# Minibinder mutations against a CopG family ribbon-helix-helix protein

The binder covered a surface near the target's C-terminus, made of two helical stretches and the loop between them. The helices offered leucine, alanine and tyrosine side chains among charged ones, while the loop offered exposed backbone for hydrogen bonds. The target was a CopG family ribbon-helix-helix protein, or possibly one domain of it, from unclassified Candidatus Micrarchaeota.

Target sequence: MKDTTYIHLPGMVREKAEMLVDAGIYGNLSELIREAVRQYIEMQKISNIDLAVELYKREKVSLGRAAAIAGVPYDEMLSILYLRGVQPKFEPSSKKEAEKELETAKRLLQ

Starting minibinder, 68 residues: SNMTPEEKKREREELKKIALGTVDDIQKGFDELDKGNASEETEEEIFKMIQALLQILFDIIIMIIALQ

Co-folded model of the target and the binder:
Amino acid sequence: MKDTTYIHLPGMVREKAEMLVDAGIYGNLSELIREAVRQYIEMQKISNIDLAVELYKREKVSLGRAAAIAGVPYDEMLSILYLRGVQPKFEPSSKKEAEKELETAKRLLQ
Amino acid sequence: SNMTPEEKKREREELKKIALGTVDDIQKGFDELDKGNASEETEEEIFKMIQALLQILFDIIIMIIALQ
Repeated sequence: MKDTTYIHLPGMVREKAEMLVDAGIYGNLSELIREAVRQYIEMQKISNIDLAVELYKREKVSLGRAAAIAGVPYDEMLSILYLRGVQPKFEPSSKKEAEKELETAKRLLQ
Repeated sequence: SNMTPEEKKREREELKKIALGTVDDIQKGFDELDKGNASEETEEEIFKMIQALLQILFDIIIMIIALQ
């Protein structure tokens, strides 16, 4: 097994983690640590999505930039905005911007 | 909803046909602007129609994504 990572848990944190394992809440310390890391990563993603949605609602970022901030593809950002009750606005200010929006739409339809 | 995968696919295909028709309409709007023989007021009206059609187009795309 070459992908083992060794982690030192400091005193009080280790003691509390061992209590959870001893109580049967987690099967072992490795399971607890994997679940904690998974939850942290998921919370960080949610925070970036919340930020992206808020910036988009306040008209601080384009839809494409909101997707980049959230760390998701453009079509997923559309779904996120829809689920959050945010209607995306497609109001290009010039013909060139409108042509760009049309090309994006055509790509999403492929 | 209780749509089957086949029913979802059929609905996505119908929405895609409507979306492609909307793309066509937007392109016709650009073609009209490219002719360059309309008044400024008429060109502004064509551009506002293109903006409205783009909104409709992306709304249809969102409905297609929701059926995935």

Binder helix 1 lay along the target's last helix, from K95 to L109. Binder helix 2 touched that same helix, the loop from Q87 to S94, and the earlier helix at D75, L78 and Y82.

All structures and binding changes here are computational predictions, not experimental observations. Every mutation was in the binder, and each mutant was made from and compared with the working design, the best one up to that point.

## I26T and I65L

The I26T and I65L double mutant ranked about level with the starting design, which remained the working design. On helix 1, threonine kept the isoleucine's contact with target L102. On helix 2, leucine still met target L78 but no longer D75. Both nonpolar contacts survived, which may explain the tolerance, although opposing effects could also have cancelled.

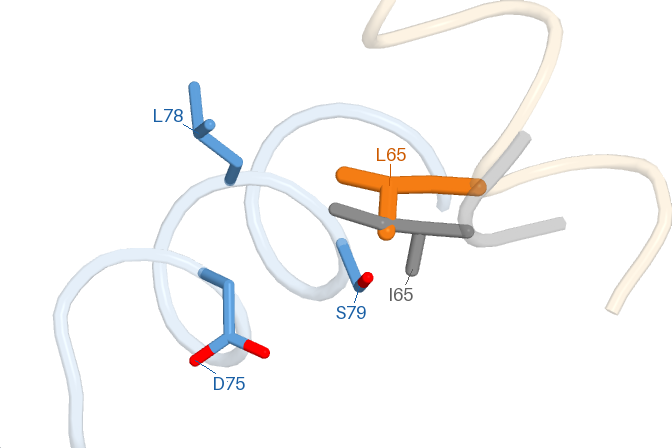
I65L near target D75, L78 and S79, with the old side chain in gray, the new one in orange and target residues in blue. Only one of the repeated predictions is pictured each time, with dashes for its possible hydrogen bonds; the text follows the consensus of the predictions, so the two can differ.

## F30W

F30W ranked lower and was dropped. The phenylalanine on helix 1 had rested against target K95, A98, E99 and L102, and tryptophan kept all but L102. The larger ring may have fitted this stretch of helix less well.

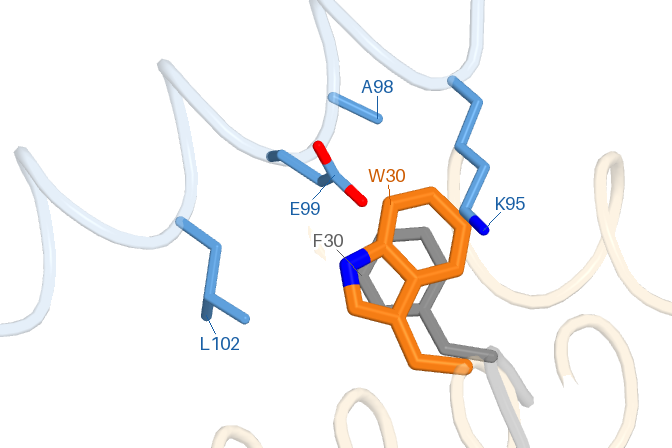
F30W beside target K95, A98, E99 and L102.

## Q51H and I61L

Together, Q51H and I61L scored far below the working design. Both sat on helix 2, where Q51 had hydrogen-bonded to the backbone of target P92 and I61 had nestled against target A105, L108 and L109. The mutant could not be placed reliably on the target, so its contacts were unknown and neither mutation could be singled out. The pair was discarded.

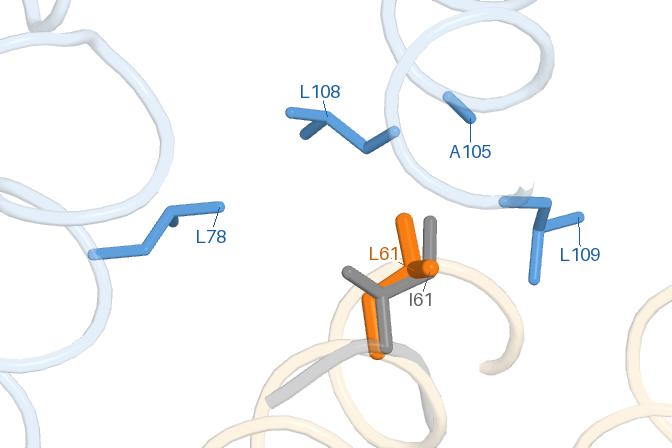
I61L with target L78, A105, L108 and L109.

## F58I

F58I was predicted to bind more weakly and was not kept. From the middle of helix 2, phenylalanine had reached target F90, E101, T104 and A105, whereas isoleucine reached only F90. Binder L54 also lost target P92, and binder I62 lost target L78. Isoleucine branches close to the backbone and probably filled this space poorly.

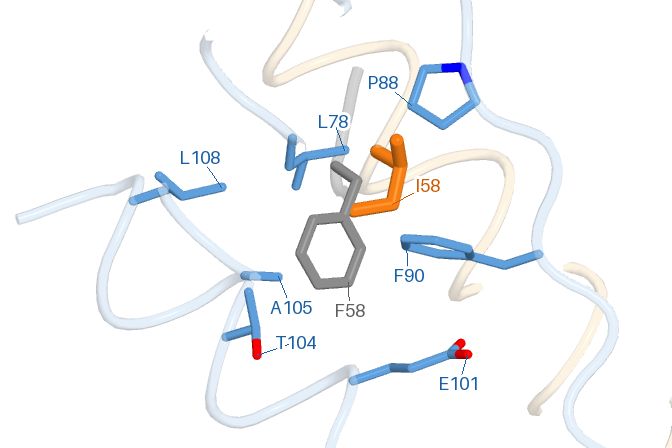
F58I among target residues including F90, E101, T104 and A105.

## F58N

F58N ranked far worse, leaving the starting design in place. Asparagine traded the ring's packing for contact with target Y82 and hydrogen bonds to Y82 and E101. Binder Q55 lost its hydrogen bonds to the backbone of target P88 and F90, and binder L54 lost P92. The new polar bonds apparently could not repay the loss of nonpolar surface and the disturbance along the loop.

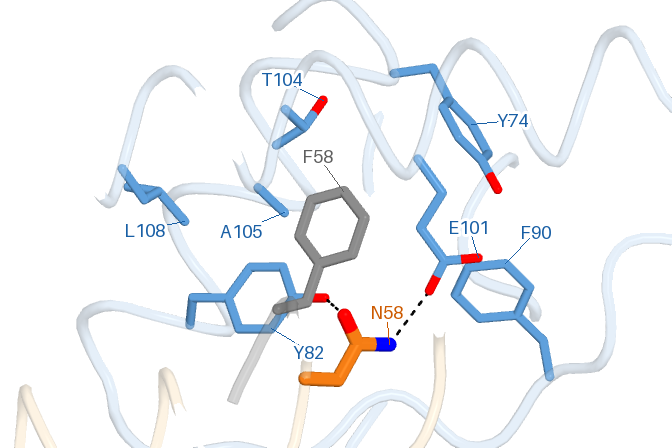
F58N with target residues including Y82, F90 and E101.

## F30L

F30L made no appreciable difference to the ranking and was not adopted. Leucine stayed against target K95 and E99 but gave up A98 and L102, and binder D34 came close to the like-charged target E99. An aromatic ring therefore seemed dispensable here. Since leucine lost L102 without penalty, that loss alone was unlikely to explain the tryptophan result.

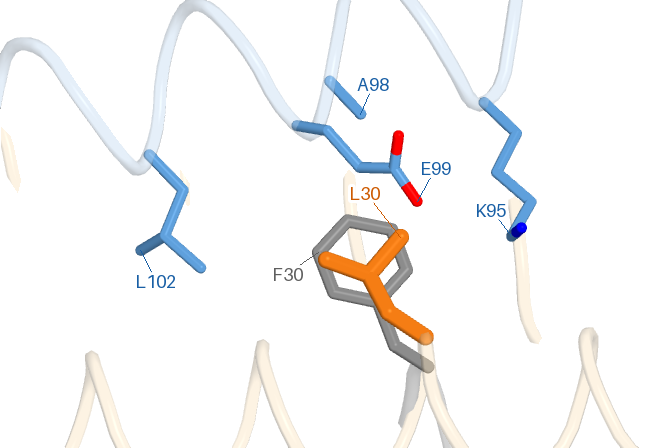
F30L beside target K95, A98, E99 and L102.

## F58L

F58L was predicted to stabilize the complex and became the working design. Leucine kept target F90 but exchanged E101, T104 and A105 for L78, P88 and K89. Binder L54 shifted from target P92 to F90, and binder Q55 gained contact with K89. Leucine branches farther from the backbone than isoleucine, and this shape seemed to let it settle between the loop and L78 as neither isoleucine nor phenylalanine had.

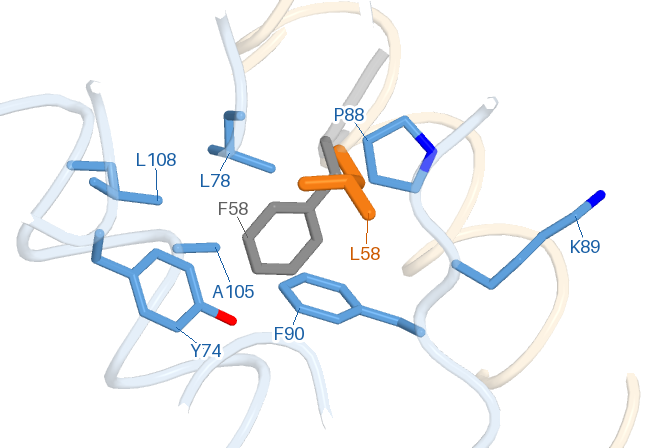
F58L among target residues including L78, P88, K89 and F90.

## Q27F and L54F

Combining Q27F with L54F gave a mutant that ranked far lower and was set aside. Q27, on helix 1, had touched target L102, while L54, on helix 2, had sat among F90, A98, E101 and L102. No dependable binding arrangement emerged for the mutant. Two added rings near L102 may have crowded the interface, but their effects could not be separated.

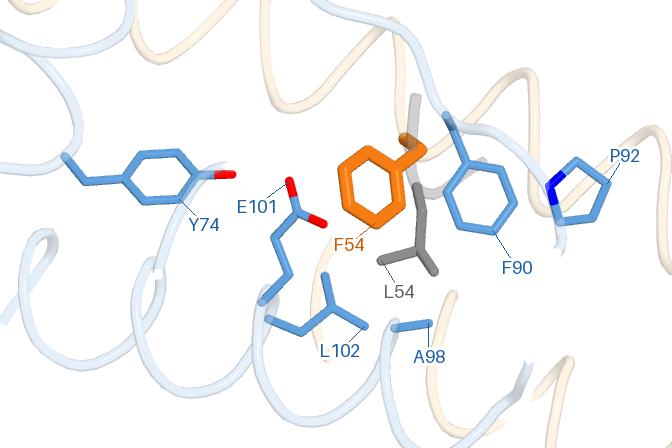
L54F with target residues including F90, A98, E101 and L102.

## Q55L

Q55L scored far below the working design and was discarded. The glutamine on helix 2 had hydrogen-bonded to the backbone of target P88 and F90 and lain against K89. A leucine side chain cannot make those bonds, and the mutant's position on the target became uncertain. This suggested that Q55 anchored the binder to the loop.

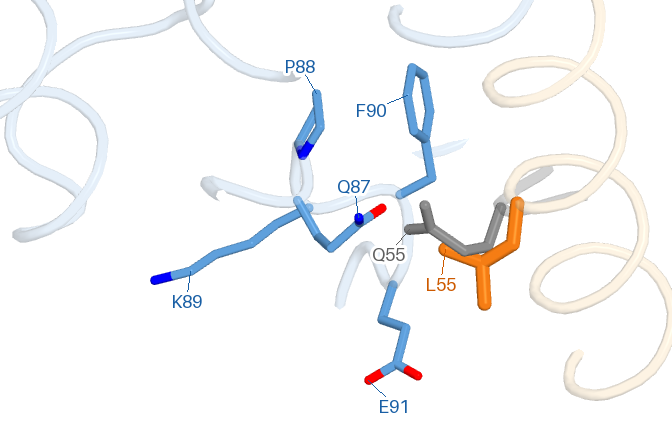
Q55L beside the target loop from Q87 to E91.

## K16R

With K16R, predicted binding was essentially unchanged, so lysine stayed. In the working design, this helix 1 residue only grazed target L109. Arginine hydrogen-bonded to the L109 backbone, and binder I65 gained contact with target S79. A bond at the edge of the interface competes with water, which may be why it added so little.

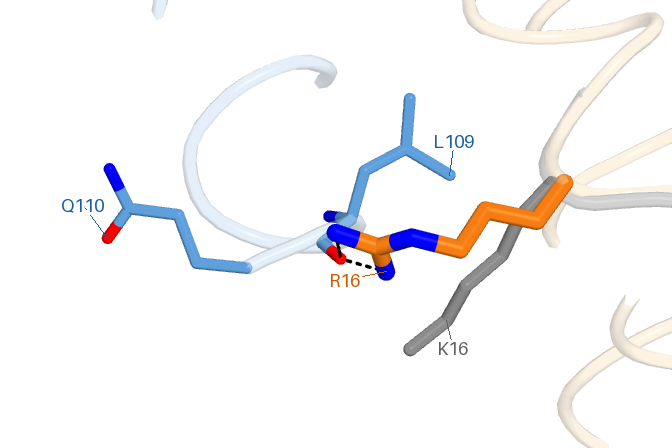
K16R next to target L109 and Q110.

## I62V

I62V ranked higher and was carried forward alongside F58L. On helix 2, valine kept the isoleucine's contacts with target Y82 and P88 but let go of L78, while binder I65 picked up S79. Binder L58 already touched L78, so that contact may have been expendable, but the contacts did not clearly explain the gain.

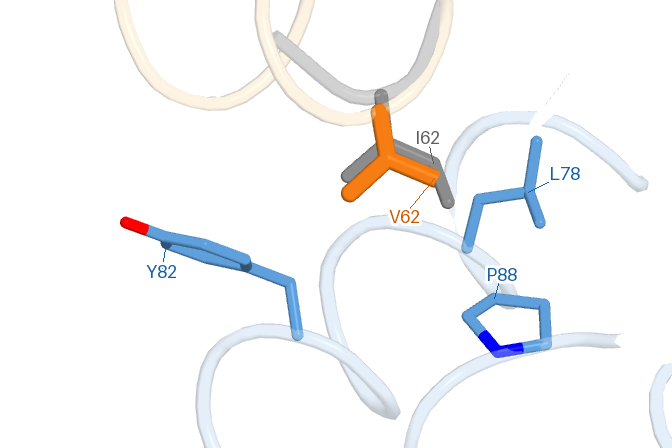
I62V with target L78, Y82 and P88.

## L58F and A66P

L58F with A66P was predicted to destabilize the complex greatly and was not kept. Phenylalanine left target L78, P88 and K89 and returned to E101, T104 and A105, retaining F90. Near the end of helix 2, A66 had touched target Y82, but proline made no lasting contact. Binder L54 moved from F90 back to P92, Q55 lost K89, and V62 exchanged P88 for L78. Both the reversal at 58 and proline's tendency to break helices could have contributed.

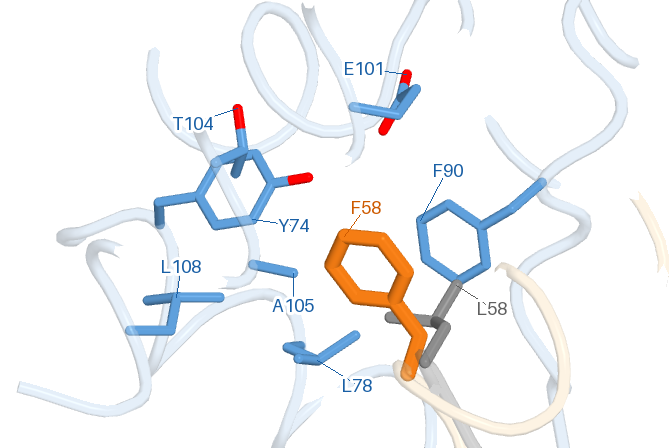
L58F among target residues including F90, E101, T104 and A105.

## I26P

I26P ranked worse and was dropped. Proline still touched target L102, and binder L20 even gained contact with target L109, so the contacts did not account for the decline. Proline lacks the backbone amide hydrogen that a helix uses, and it probably strained helix 1 in a way that threonine had not.

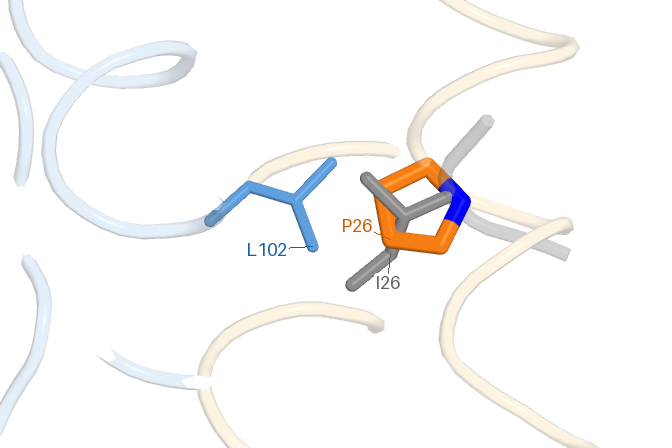
I26P against target L102.

## L58R

The L58R mutant was predicted to bind much more weakly, so leucine was retained. Arginine gave up the packing against target L78, P88, K89 and F90 and lay instead against Y82 and Q87. It formed a hydrogen bond to the F90 backbone and a salt bridge with E101, while binder I65 lost L78. As with asparagine, polar bonds appeared to be a poor substitute for nonpolar packing here.

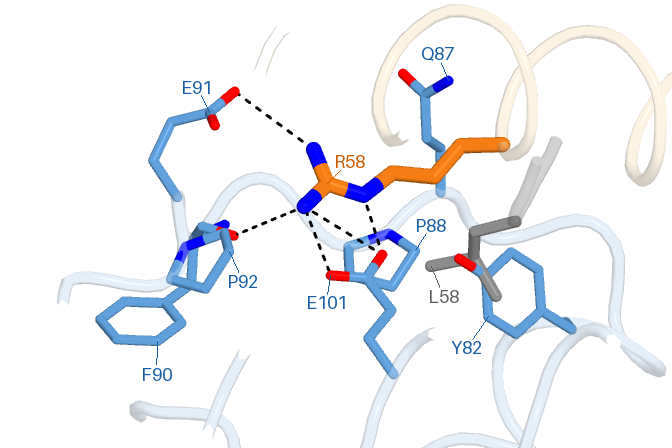
L58R with target residues including Y82, Q87, F90 and E101.

## V62I and A66L

V62I with A66L scored above the working design and replaced it. The restored isoleucine regained target L78 while keeping Y82 and P88. Leucine at 66 reached S79, Y82 and L83, where alanine had met only Y82. Binder D59 lost its hydrogen bond to target Q87, and I65 lost S79. Wider nonpolar coverage of this helix was a plausible cause, especially as isoleucine at 62 had earlier trailed valine, but A66L was never tested alone.

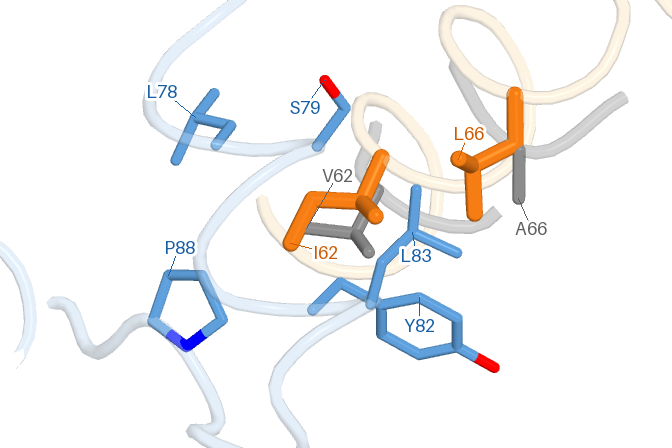
V62I and A66L with target L78, S79, Y82, L83 and P88.

## F30Y

F30Y ranked lower and was not adopted. Tyrosine preserved the ring's contacts with target K95, A98, E99 and L102 and added hydrogen bonds to the backbone of A98 and E99, though binder L33 lost K95. Backbone groups within a helix are largely paired already, so the new bonds may have been worth little. Like tryptophan, tyrosine is larger and more polar than phenylalanine, and either property may have counted against it.

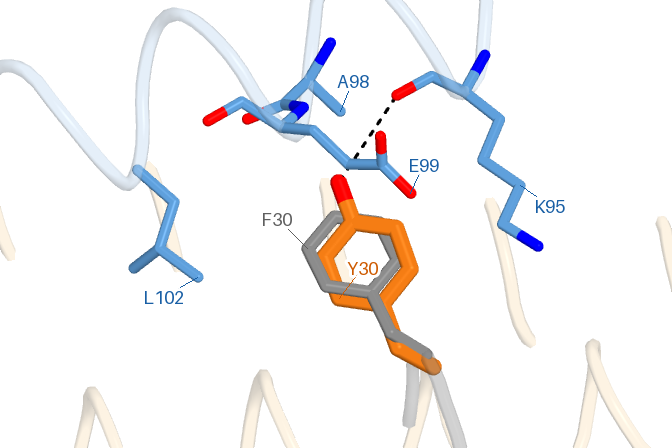
F30Y beside target K95, A98, E99 and L102.

## L58F

On its own, L58F was predicted to bind more weakly, and the working design stood. The ring again exchanged target L78, P88 and K89 for E101, T104 and A105, and binder L54 lost F90. This agreed with the earlier preference for leucine. The drop was smaller than with A66P included, suggesting that proline had added to that penalty, although the backgrounds differed.

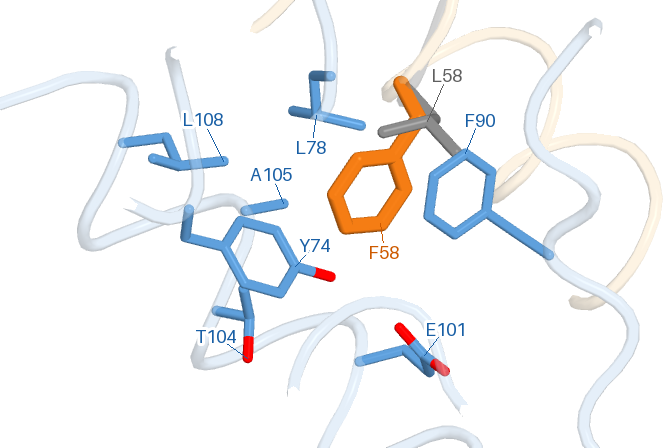
L58F with target residues including L78, F90, E101, T104 and A105.

## The final design

The best design came from the V62I and A66L mutant. It ranked far above the start, and its interface was predicted with confidence. Because position 62 had returned to isoleucine, it differed from the start only by F58L and A66L.

Final sequence: SNMTPEEKKREREELKKIALGTVDDIQKGFDELDKGNASEETEEEIFKMIQALLQILLDIIIMIILLQ

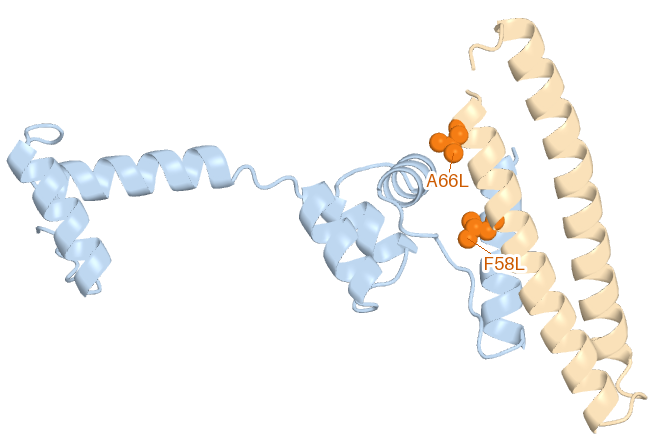
The whole final complex, with the target in pale blue, the binder in pale orange and side chains that differ from the start as orange spheres.

## What the predictions favor against this target

Binder helix 2 carried much of the modelled interface. The predictions favored leucine at 58, against target L78 and the P88 to F90 loop, and glutamine at 55, bonded to that loop's backbone. They also favored aliphatic side chains over the target helix from L78 to L83: valine at 62 when 66 was alanine, and better still isoleucine at 62 with leucine at 66. Binder Q51, L54 and I61 met target P92, F90 and L108 respectively and seemed worth preserving, though each was changed only as part of a pair.

On helix 1, phenylalanine or leucine suited position 30, facing target K95 and E99. Position 26, facing L102, accepted threonine in a double mutant, and position 16 took lysine or arginine equally well.

The predictions argued against polar, charged, aromatic or β-branched residues at 58, leucine at 55, tryptophan or tyrosine at 30, and proline within the helices. Added hydrogen bonds and salt bridges never accompanied a higher rank, so the modelled surface favored well-fitted nonpolar side chains around the existing glutamine bonds to the loop.